# Side-chain replacements in a nanobody against a gamma-2-syntrophin-like protein

An aspartate in a short loop stands out at this site, a negative charge among mostly nonpolar helical residues. It belongs to a gamma-2-syntrophin-like protein from Euteleostomi, whose sequence here may be a single domain. All structures and changes in binding come from computation, with nothing measured in the lab.

Target: MCSWQGEMLCFTVDFALGFTCFDSKTKNVLWRFKFSQLKGSSDDGKTRVKLLFQNLDTKQIETKELEFQDLTVVLHCIHSFIAAKVASVDPVFIDSQSIARKHTYSH

Starting nanobody: EVQLVESGGGLVQAGGSLRLSCAASGSIFEYNIMGWYRQAPGKQRVVVASILSDGTARYSNSVKGRFTISRDNAKNTVYLQMNSLKPEDTAVYYCWLYNYLDNEYWGQGTQVTVSS

Here is the predicted structure of the unmutated complex.
Amino acid sequence: MCSWQGEMLCFTVDFALGFTCFDSKTKNVLWRFKFSQLKGSSDDGKTRVKLLFQNLDTKQIETKELEFQDLTVVLHCIHSFIAAKVASVDPVFIDSQSIARKHTYSH
Amino acid sequence: EVQLVESGGGLVQAGGSLRLSCAASGSIFEYNIMGWYRQAPGKQRVVVASILSDGTARYSNSVKGRFTISRDNAKNTVYLQMNSLKPEDTAVYYCWLYNYLDNEYWGQGTQVTVSS
């Protein structure tokens, strides 16, 4: 889990929970999205990133703009978790684990 | 959307070699998986090899040591070098891409026929 705390907001990235933004004072969750809901991102190369999440119920895209003092570190963390998620669904890797369980990918 | 175009299939004698190529175009997420499946007549489509965008390659036991998967990320192209081909490698070979934040995509297939 990676965590960044601002004066108003905290932002966390967790392998299991995905992306969470919560109020720094109350600790109330303002929004949360899984990695599978992230459909796009863009950044200004400086401090700002836009994360595009698909709402599971409405199917519409919700854009969350965040600002960080060191955006490079934040993006590296996000990309590292995405890479780990992608690796976890590699069908050859999963077939090599089939001795312990029988799972078959179908399309 | 993502489109996959395979090439390089054909007829080859046992013990021979072929190289398959698959070019991907469209909205491809940086951390994807590309790979190859094959389907012999009357059989299920099965995975042959996969390669992550960082170059980590994996192989099914039936092709280890004979096949090599590689990719060129600048061209979004995956290759399958098939050496020491056997008649049981005869199949339609399908290019596959998993765009984790989107979907999985399939090519049209390319026939590989290995004669005795």

Numbering is sequential along each chain rather than by an antibody scheme. Every replacement is in the nanobody and is judged against the baseline, the best design so far. The starting design cannot be placed reliably on the target.

## Step 1: S50→A, R58→L, L101→I

Replacing S50 and R58 in CDR2 and L101 in CDR3 gives a poorer predicted binder. The changes remove a hydroxyl and a positive charge and shift an aliphatic branch. Neither design has a dependable pose, so contacts cannot explain the difference. The starting design remains the baseline.

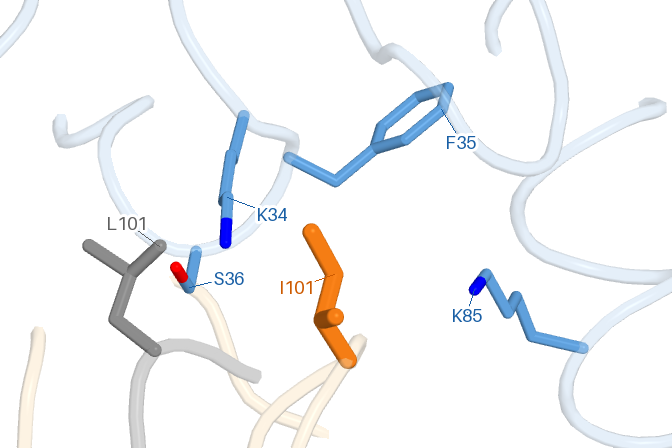
L101→I near target K34, F35, S36 and K85, with the old binder overlaid on the new pose (old side chain gray, new orange, target blue). These views use one predicted model apiece and draw its polar contacts as dashes; the text counts only contacts that most of the models share.

## Step 2: E30→R, L101→Q, D102→E

One replacement in CDR1 and two in CDR3 are together predicted to be advantageous, and become the baseline. A defined interface appears: Q101 hydrogen-bonds to the backbone of target L38, E102 rests against target S36, and R30 grazes target H79. Glutamine's amide can bond to an exposed loop backbone as leucine cannot, although the gain belongs to the trio.

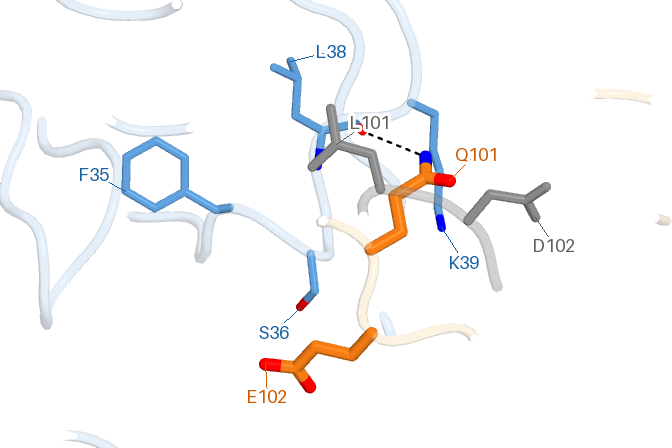
L101→Q and D102→E with target F35, S36, L38 and K39.

## Step 3: F29→V

The predicted effect of this CDR1 replacement is strongly positive, and it is carried forward. F29 only brushes target K39, and V29 has no lasting target contact, while nanobody Q101 now lies against K39. Removing the ring may let CDR3 settle beside the lysine.

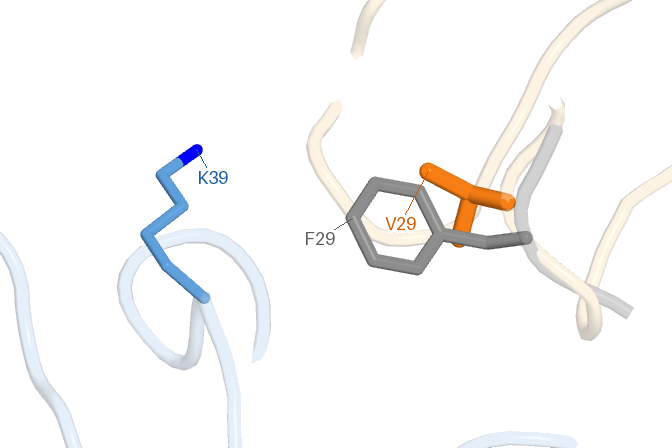
F29→V with target K39.

## Step 4: S50→T

Threonine at this CDR2 position is predicted to be tolerated, with essentially no change. It preserves serine's hydrogen bond to target D90 and adds packing against D90, P91 and V92, while nanobody Y100 loses its packing with target L38. The shared hydroxyl plausibly matters more than the extra methyl. The baseline keeps serine.

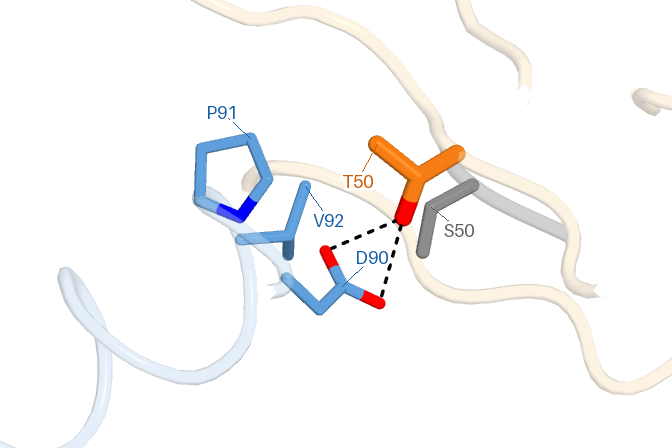
S50→T with target D90, P91 and V92.

## Step 5: Y31→W, N32→R, R58→S, N99→D

This set, spanning all three CDRs, is predicted to be severely damaging and is dropped. In the baseline, Y31 covers target H79, I82 and A83, R58 forms a salt bridge with D90 and leans on V92, and N32 and N99 skim V86. The variant has no reliable placement. Serine cannot supply the salt bridge, and two larger CDR1 residues may crowd the helix.

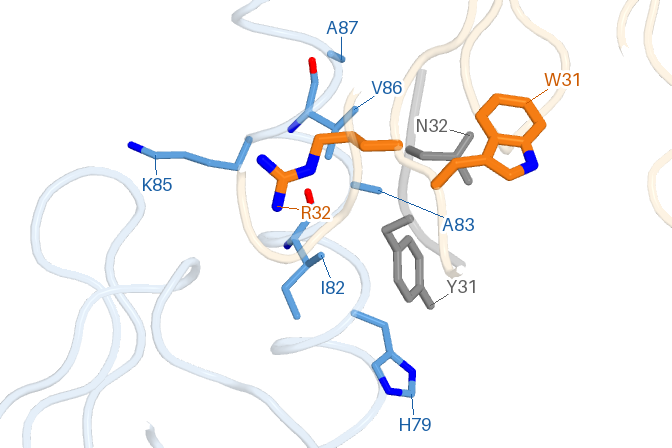
Y31→W and N32→R, overlaid on the earlier pose, with target H79, I82, A83 and V86.

## Step 6: Y31→G, N32→D, S50→K

These CDR1 and CDR2 replacements make a much poorer predicted binder, and the baseline stands. The binding arrangement becomes uncertain. Glycine removes the ring lying on target H79, I82 and A83, and aspartate brings charge near V86. Lysine could complement target D90, but may be too long for the space where S50 bonds to it.

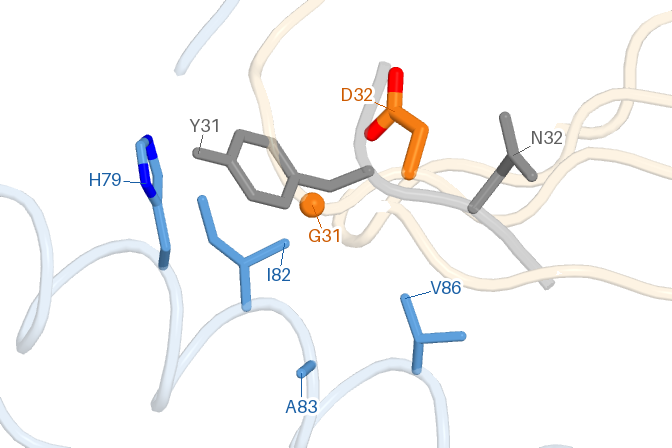
Y31→G and N32→D with target H79, I82, A83 and V86.

## Step 7: S50→L, Y59→Q, N99→P, E102→K

The predicted effect of these CDR2 and CDR3 changes is strongly negative, so none is kept. No trustworthy pose remains. Leucine cannot hydrogen-bond to target D90, proline constrains CDR3, and lysine reverses the charge beside target S36. Y59 has only a glancing contact with target V92 to lose.

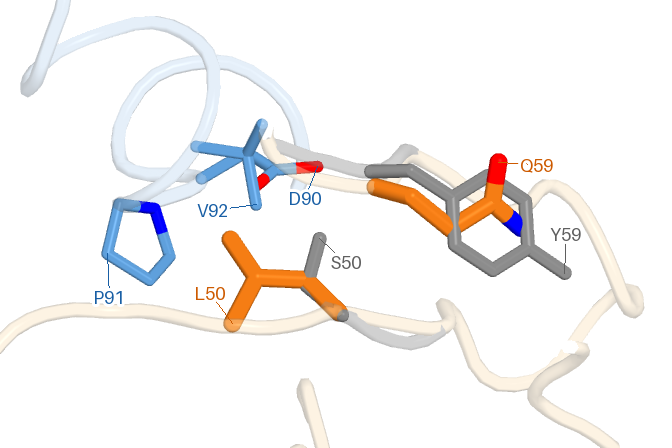
S50→L and Y59→Q, overlaid on the earlier pose, with target D90, P91 and V92.

## Step 8: N32→H, S50→Y, L52→E

With one change in CDR1 and two in CDR2, predicted binding falls sharply and the baseline is unchanged. The model finds no convincing fit. L52 normally sits against target V86 and A87, a nonpolar patch probably ill suited to glutamate. Rings also replace the small S50 at target D90 and N32 near V86.

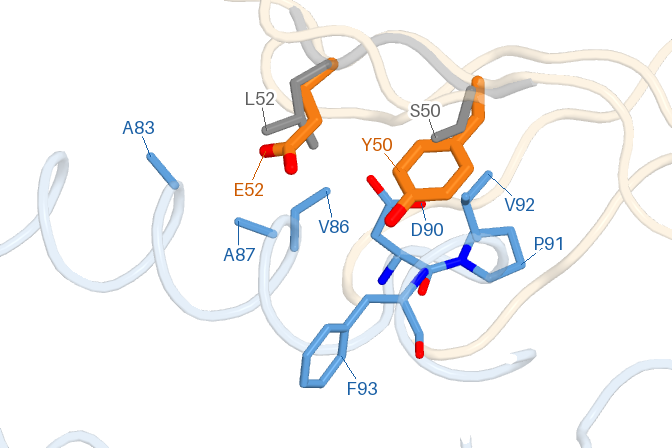
S50→Y and L52→E, overlaid on the earlier pose, with target V86, A87, D90 and V92.

## Step 9: R30→W, L52→S, Q101→F, E104→K

This combination across the three CDRs is predicted to be highly damaging and is set aside. Its position on the target is unresolved. R30 and E104 have no persistent contacts in the baseline, so suspicion falls on the other two. Serine offers little to target V86 and A87, and phenylalanine lacks the amide with which Q101 can bond to the target L38 backbone.

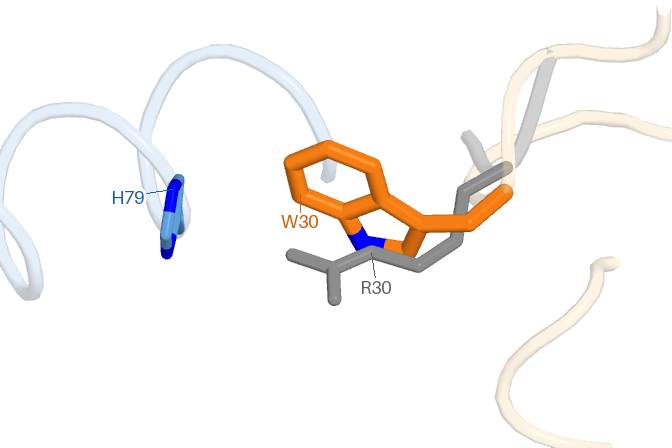
R30→W, overlaid on the earlier pose, with target H79.

## Step 10: Y98→W

Enlarging this CDR3 ring yields a far poorer predicted binder, and tyrosine stays. Y98 contacts target V89, whereas W98 reaches both V86 and V89, and nanobody Y31 gains a hydrogen bond to target H79. These added contacts do not explain the loss.

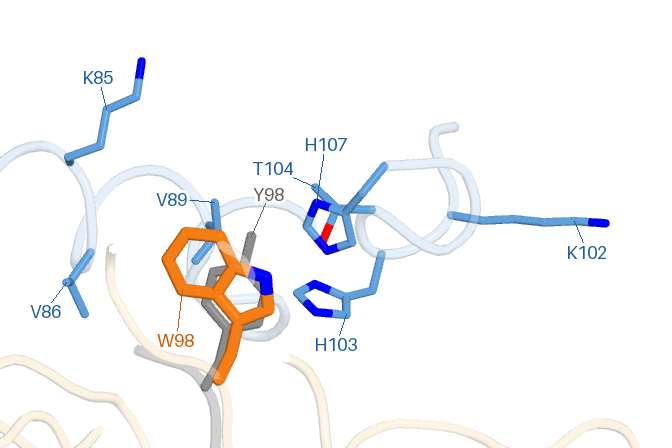
Y98→W with target residues including K85, V86 and V89.

## Step 11: Y31→A, R58→K, Y59→V, Y100→H

The predicted effect of these replacements in all three CDRs is strongly negative, and they are discarded. A31 keeps target I82 but loses H79 and A83. K58 lies against target V92 and F93 without the D90 salt bridge, and V59 still just reaches V92. H100 retains tyrosine's contacts with target L38 and I82, including the backbone hydrogen bond, but loses F35.

Elsewhere, nanobody S50 gains target V92 and L52 loses V86. Reduced aromatic coverage and the missing salt bridge are both plausible costs.

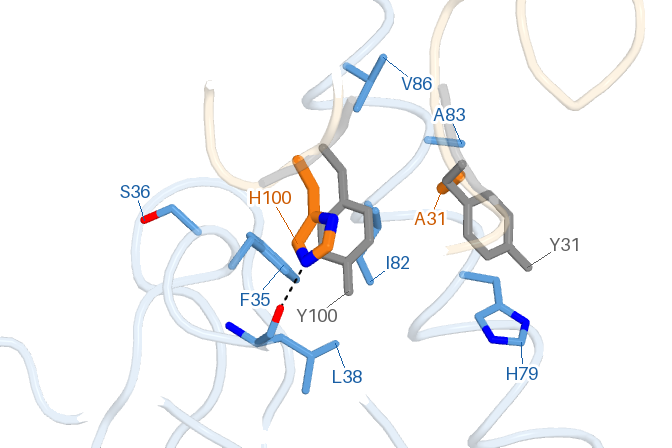
Y100→H and Y31→A with target F35, L38, H79, I82 and A83.

## Step 12: Y31→W, S50→Q, R58→Y, Y100→D

Changing these positions across the CDRs is predicted to be very damaging, and the baseline holds. No clear docking emerges. Both partners of target D90 are altered, the ring over H79 grows, and aspartate replaces the tyrosine against target F35, L38 and I82. A charge on that hydrophobic surface is likely to be costly.

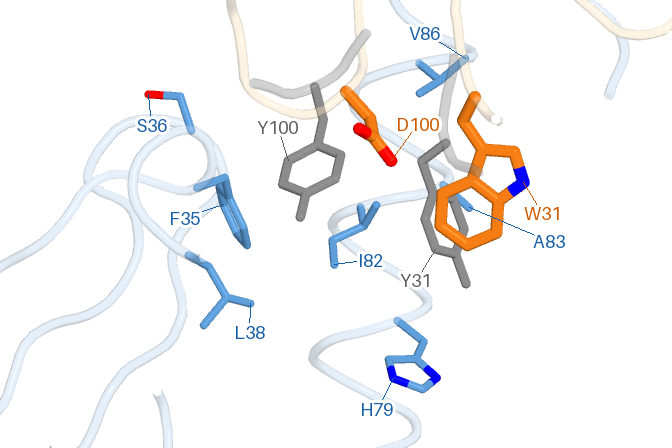
Y100→D and Y31→W with target F35, L38, H79 and I82.

## Step 13: S50→I, L52→W, Y59→M, Y100→L

This hydrophobic set in CDR2 and CDR3 is a much poorer predicted binder and is not retained. The pose is again uncertain. Isoleucine removes the hydroxyl at target D90, tryptophan adds bulk at V86 and A87, methionine replaces a ring near V92, and leucine offers less surface to F35 and I82. Hydrophobicity alone appears insufficient.

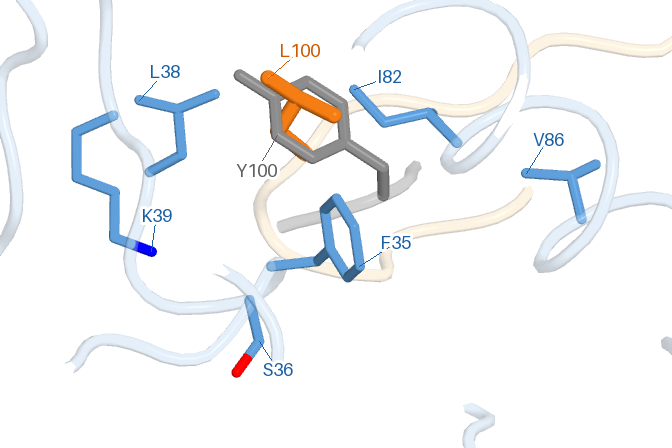
Y100→L with target F35, L38, I82 and V86.

## Step 14: R30→W, S53→T, Y59→F, N99→D

Together, these replacements in the three CDRs are predicted to be advantageous and form the new baseline. Where R30 has no regular contact, W30 lays its indole against target H79 and I82. Nanobody Y31 trades H79 for V86, and Q101 adds a hydrogen bond to target K39. T53 makes no steady contact, while F59 and D99 remain marginal at target V92 and V86, respectively.

Broader coverage of the helix may contribute, but is not isolated. R30→W and N99→D also appear in steps 9 and 5, a reminder that a combination's result need not apply to each member.

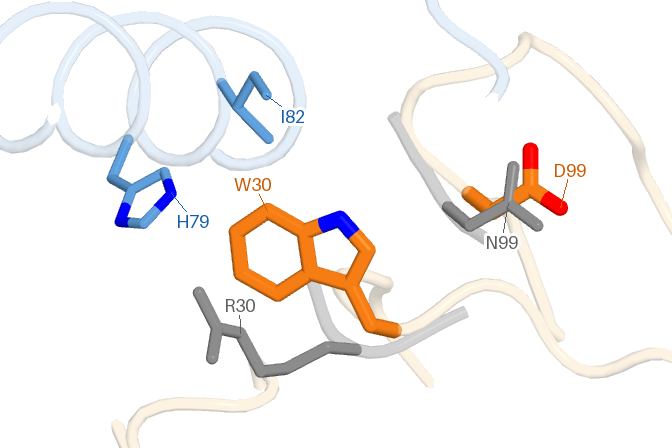
R30→W and N99→D with target H79 and I82.

## Step 15: E102→G

Glycine at this CDR3 position has a large negative predicted effect, so glutamate is kept. The contact with target S36 disappears. That loss, perhaps with greater loop flexibility, may account for the result.

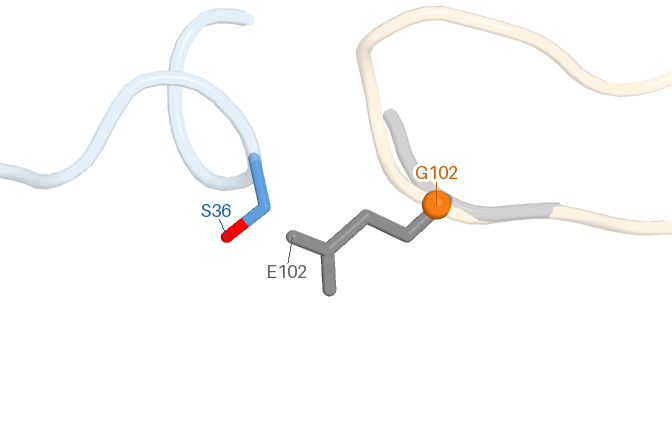
E102→G with target S36.

## Step 16: Y31→F, Y100→I, Q101→I

These CDR1 and CDR3 replacements are predicted to be severely damaging and are dropped. The nanobody can no longer be placed with confidence. F31 preserves a ring for target I82, A83 and V86. The isoleucines are more drastic, removing the ring against target F35 and I82 and the amide beside L38 and K39.

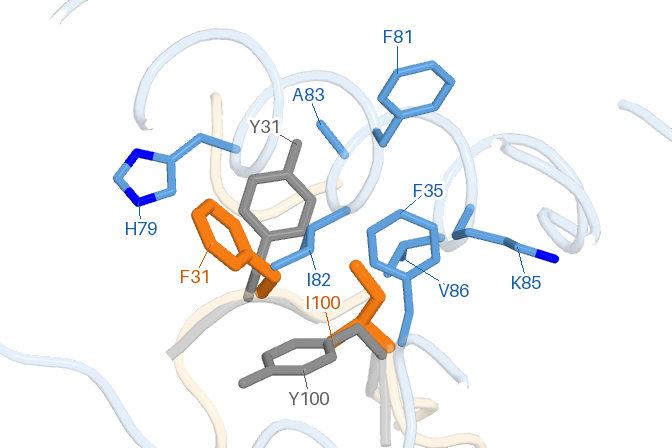
Y100→I and Y31→F, overlaid on the earlier pose, with target F35, I82, A83 and V86.

## Step 17: D99→N

Restoring asparagine in CDR3 makes a far poorer predicted binder, and aspartate stays. Both residues only graze target V86, so contacts offer no explanation. The charge may act through loop shape or longer-range electrostatics. This isolated reversal suggests that D99 contributes to the gain in step 14.

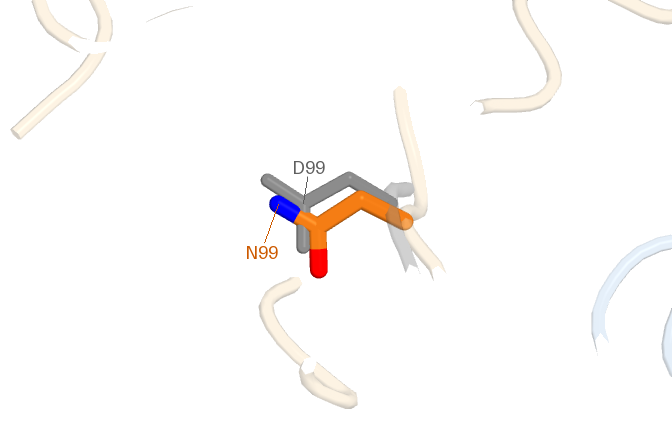
D99→N, with no target residue close enough to draw.

## Step 18: I33→A, L52→I, R58→P, Y100→F

Predicted binding drops steeply with these changes across the CDRs, leaving the baseline in place. No credible pose is found. Alanine shortens the side chain against target V86 and D90, isoleucine changes the shape at V86 and A87, and proline removes the D90 salt bridge. Y100, bonded to the target L38 backbone, loses its hydroxyl. Any of these could contribute.

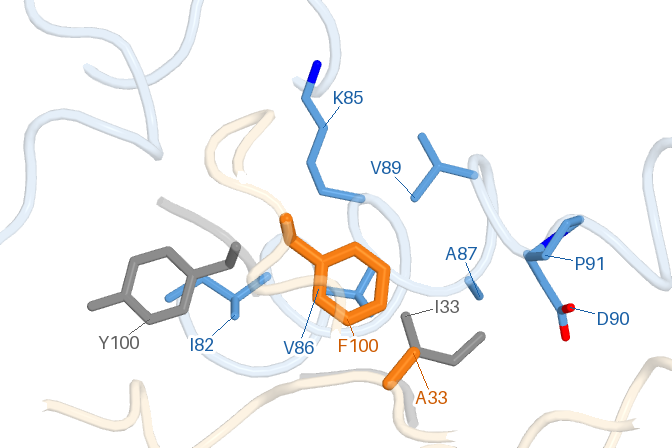
Y100→F and I33→A, overlaid on the earlier pose, with target I82, V86 and D90.

## Step 19: F59→Y, D99→T, Y100→F, Q101→P

The predicted effect of this CDR2 and CDR3 set is strongly negative, and it is not adopted. F100 touches target F35, L38, I82 and K85, and P101 meets S36, but their predecessors' hydrogen bonds to L38 and K39 are gone. T99 leaves target V86, and Y59 still skims V92.

Nanobody Y98 gains target V86, while W30 loses I82 and E102 loses S36. The new packing seemingly cannot offset the lost hydrogen bonds, contacts and D99 charge.

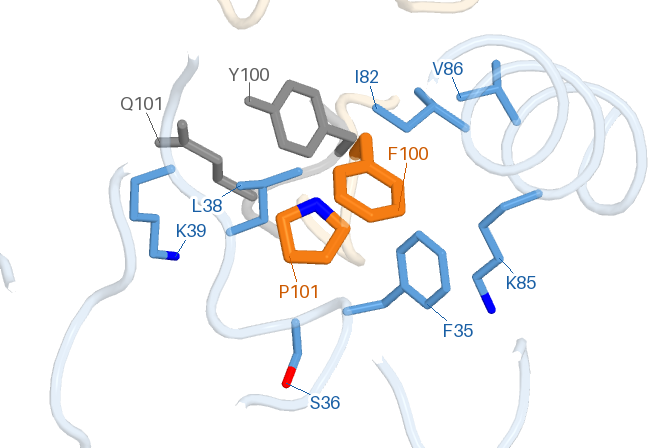
Y100→F and Q101→P with target F35, S36, L38, K39, I82 and K85.

## The resulting design

The best design is the baseline from step 14, a far better predicted binder than the start, with a confidently modelled interface. It carries F29→V, E30→W, S53→T, Y59→F, N99→D, L101→Q and D102→E.

Final nanobody: EVQLVESGGGLVQAGGSLRLSCAASGSIVWYNIMGWYRQAPGKQRVVVASILTDGTARFSNSVKGRFTISRDNAKNTVYLQMNSLKPEDTAVYYCWLYDYQENEYWGQGTQVTVSS

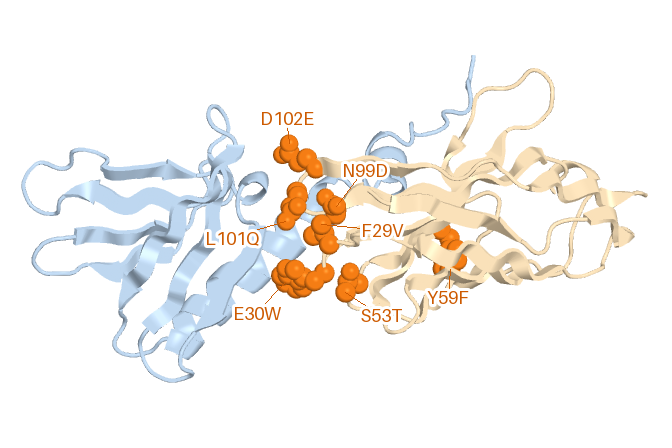
The whole final complex, with the target pale blue, the binder pale orange and side chains that differ from the start as orange spheres.

## What this target wants

Along the target helix from H79 to V89, the predictions favor fitted hydrophobic side chains: aromatic W30, Y31 and Y98, with aliphatic I33 and L52. At target D90 they favor a small hydroxyl at nanobody position 50, serine or threonine, and the salt bridge from R58. Nanobody framework residues Y37 and V47, with CDR3 W96, cover target P91, and V47 also meets V92.

At the target's F35 to K39 stretch, the predictions favor Y100 and Q101 hydrogen-bonding to the L38 backbone, with the tyrosine against F35 and I82, the glutamine also bonding to K39, and E102 against S36. Nanobody V29 and D99 are preferred despite little direct contact.

The clearest choices to avoid, each predicted to be worse on its own, are phenylalanine at 29, tryptophan at 98, asparagine at 99 in the final background and glycine at 102. Combinations that put bulk at 50, polar residues at 52, or remove R58 or the polar groups at 100 and 101 from the established interface also fare poorly, though individual blame is uncertain. Overall, the predictions favor matched shapes and preserved polar bonds over simply adding contacts.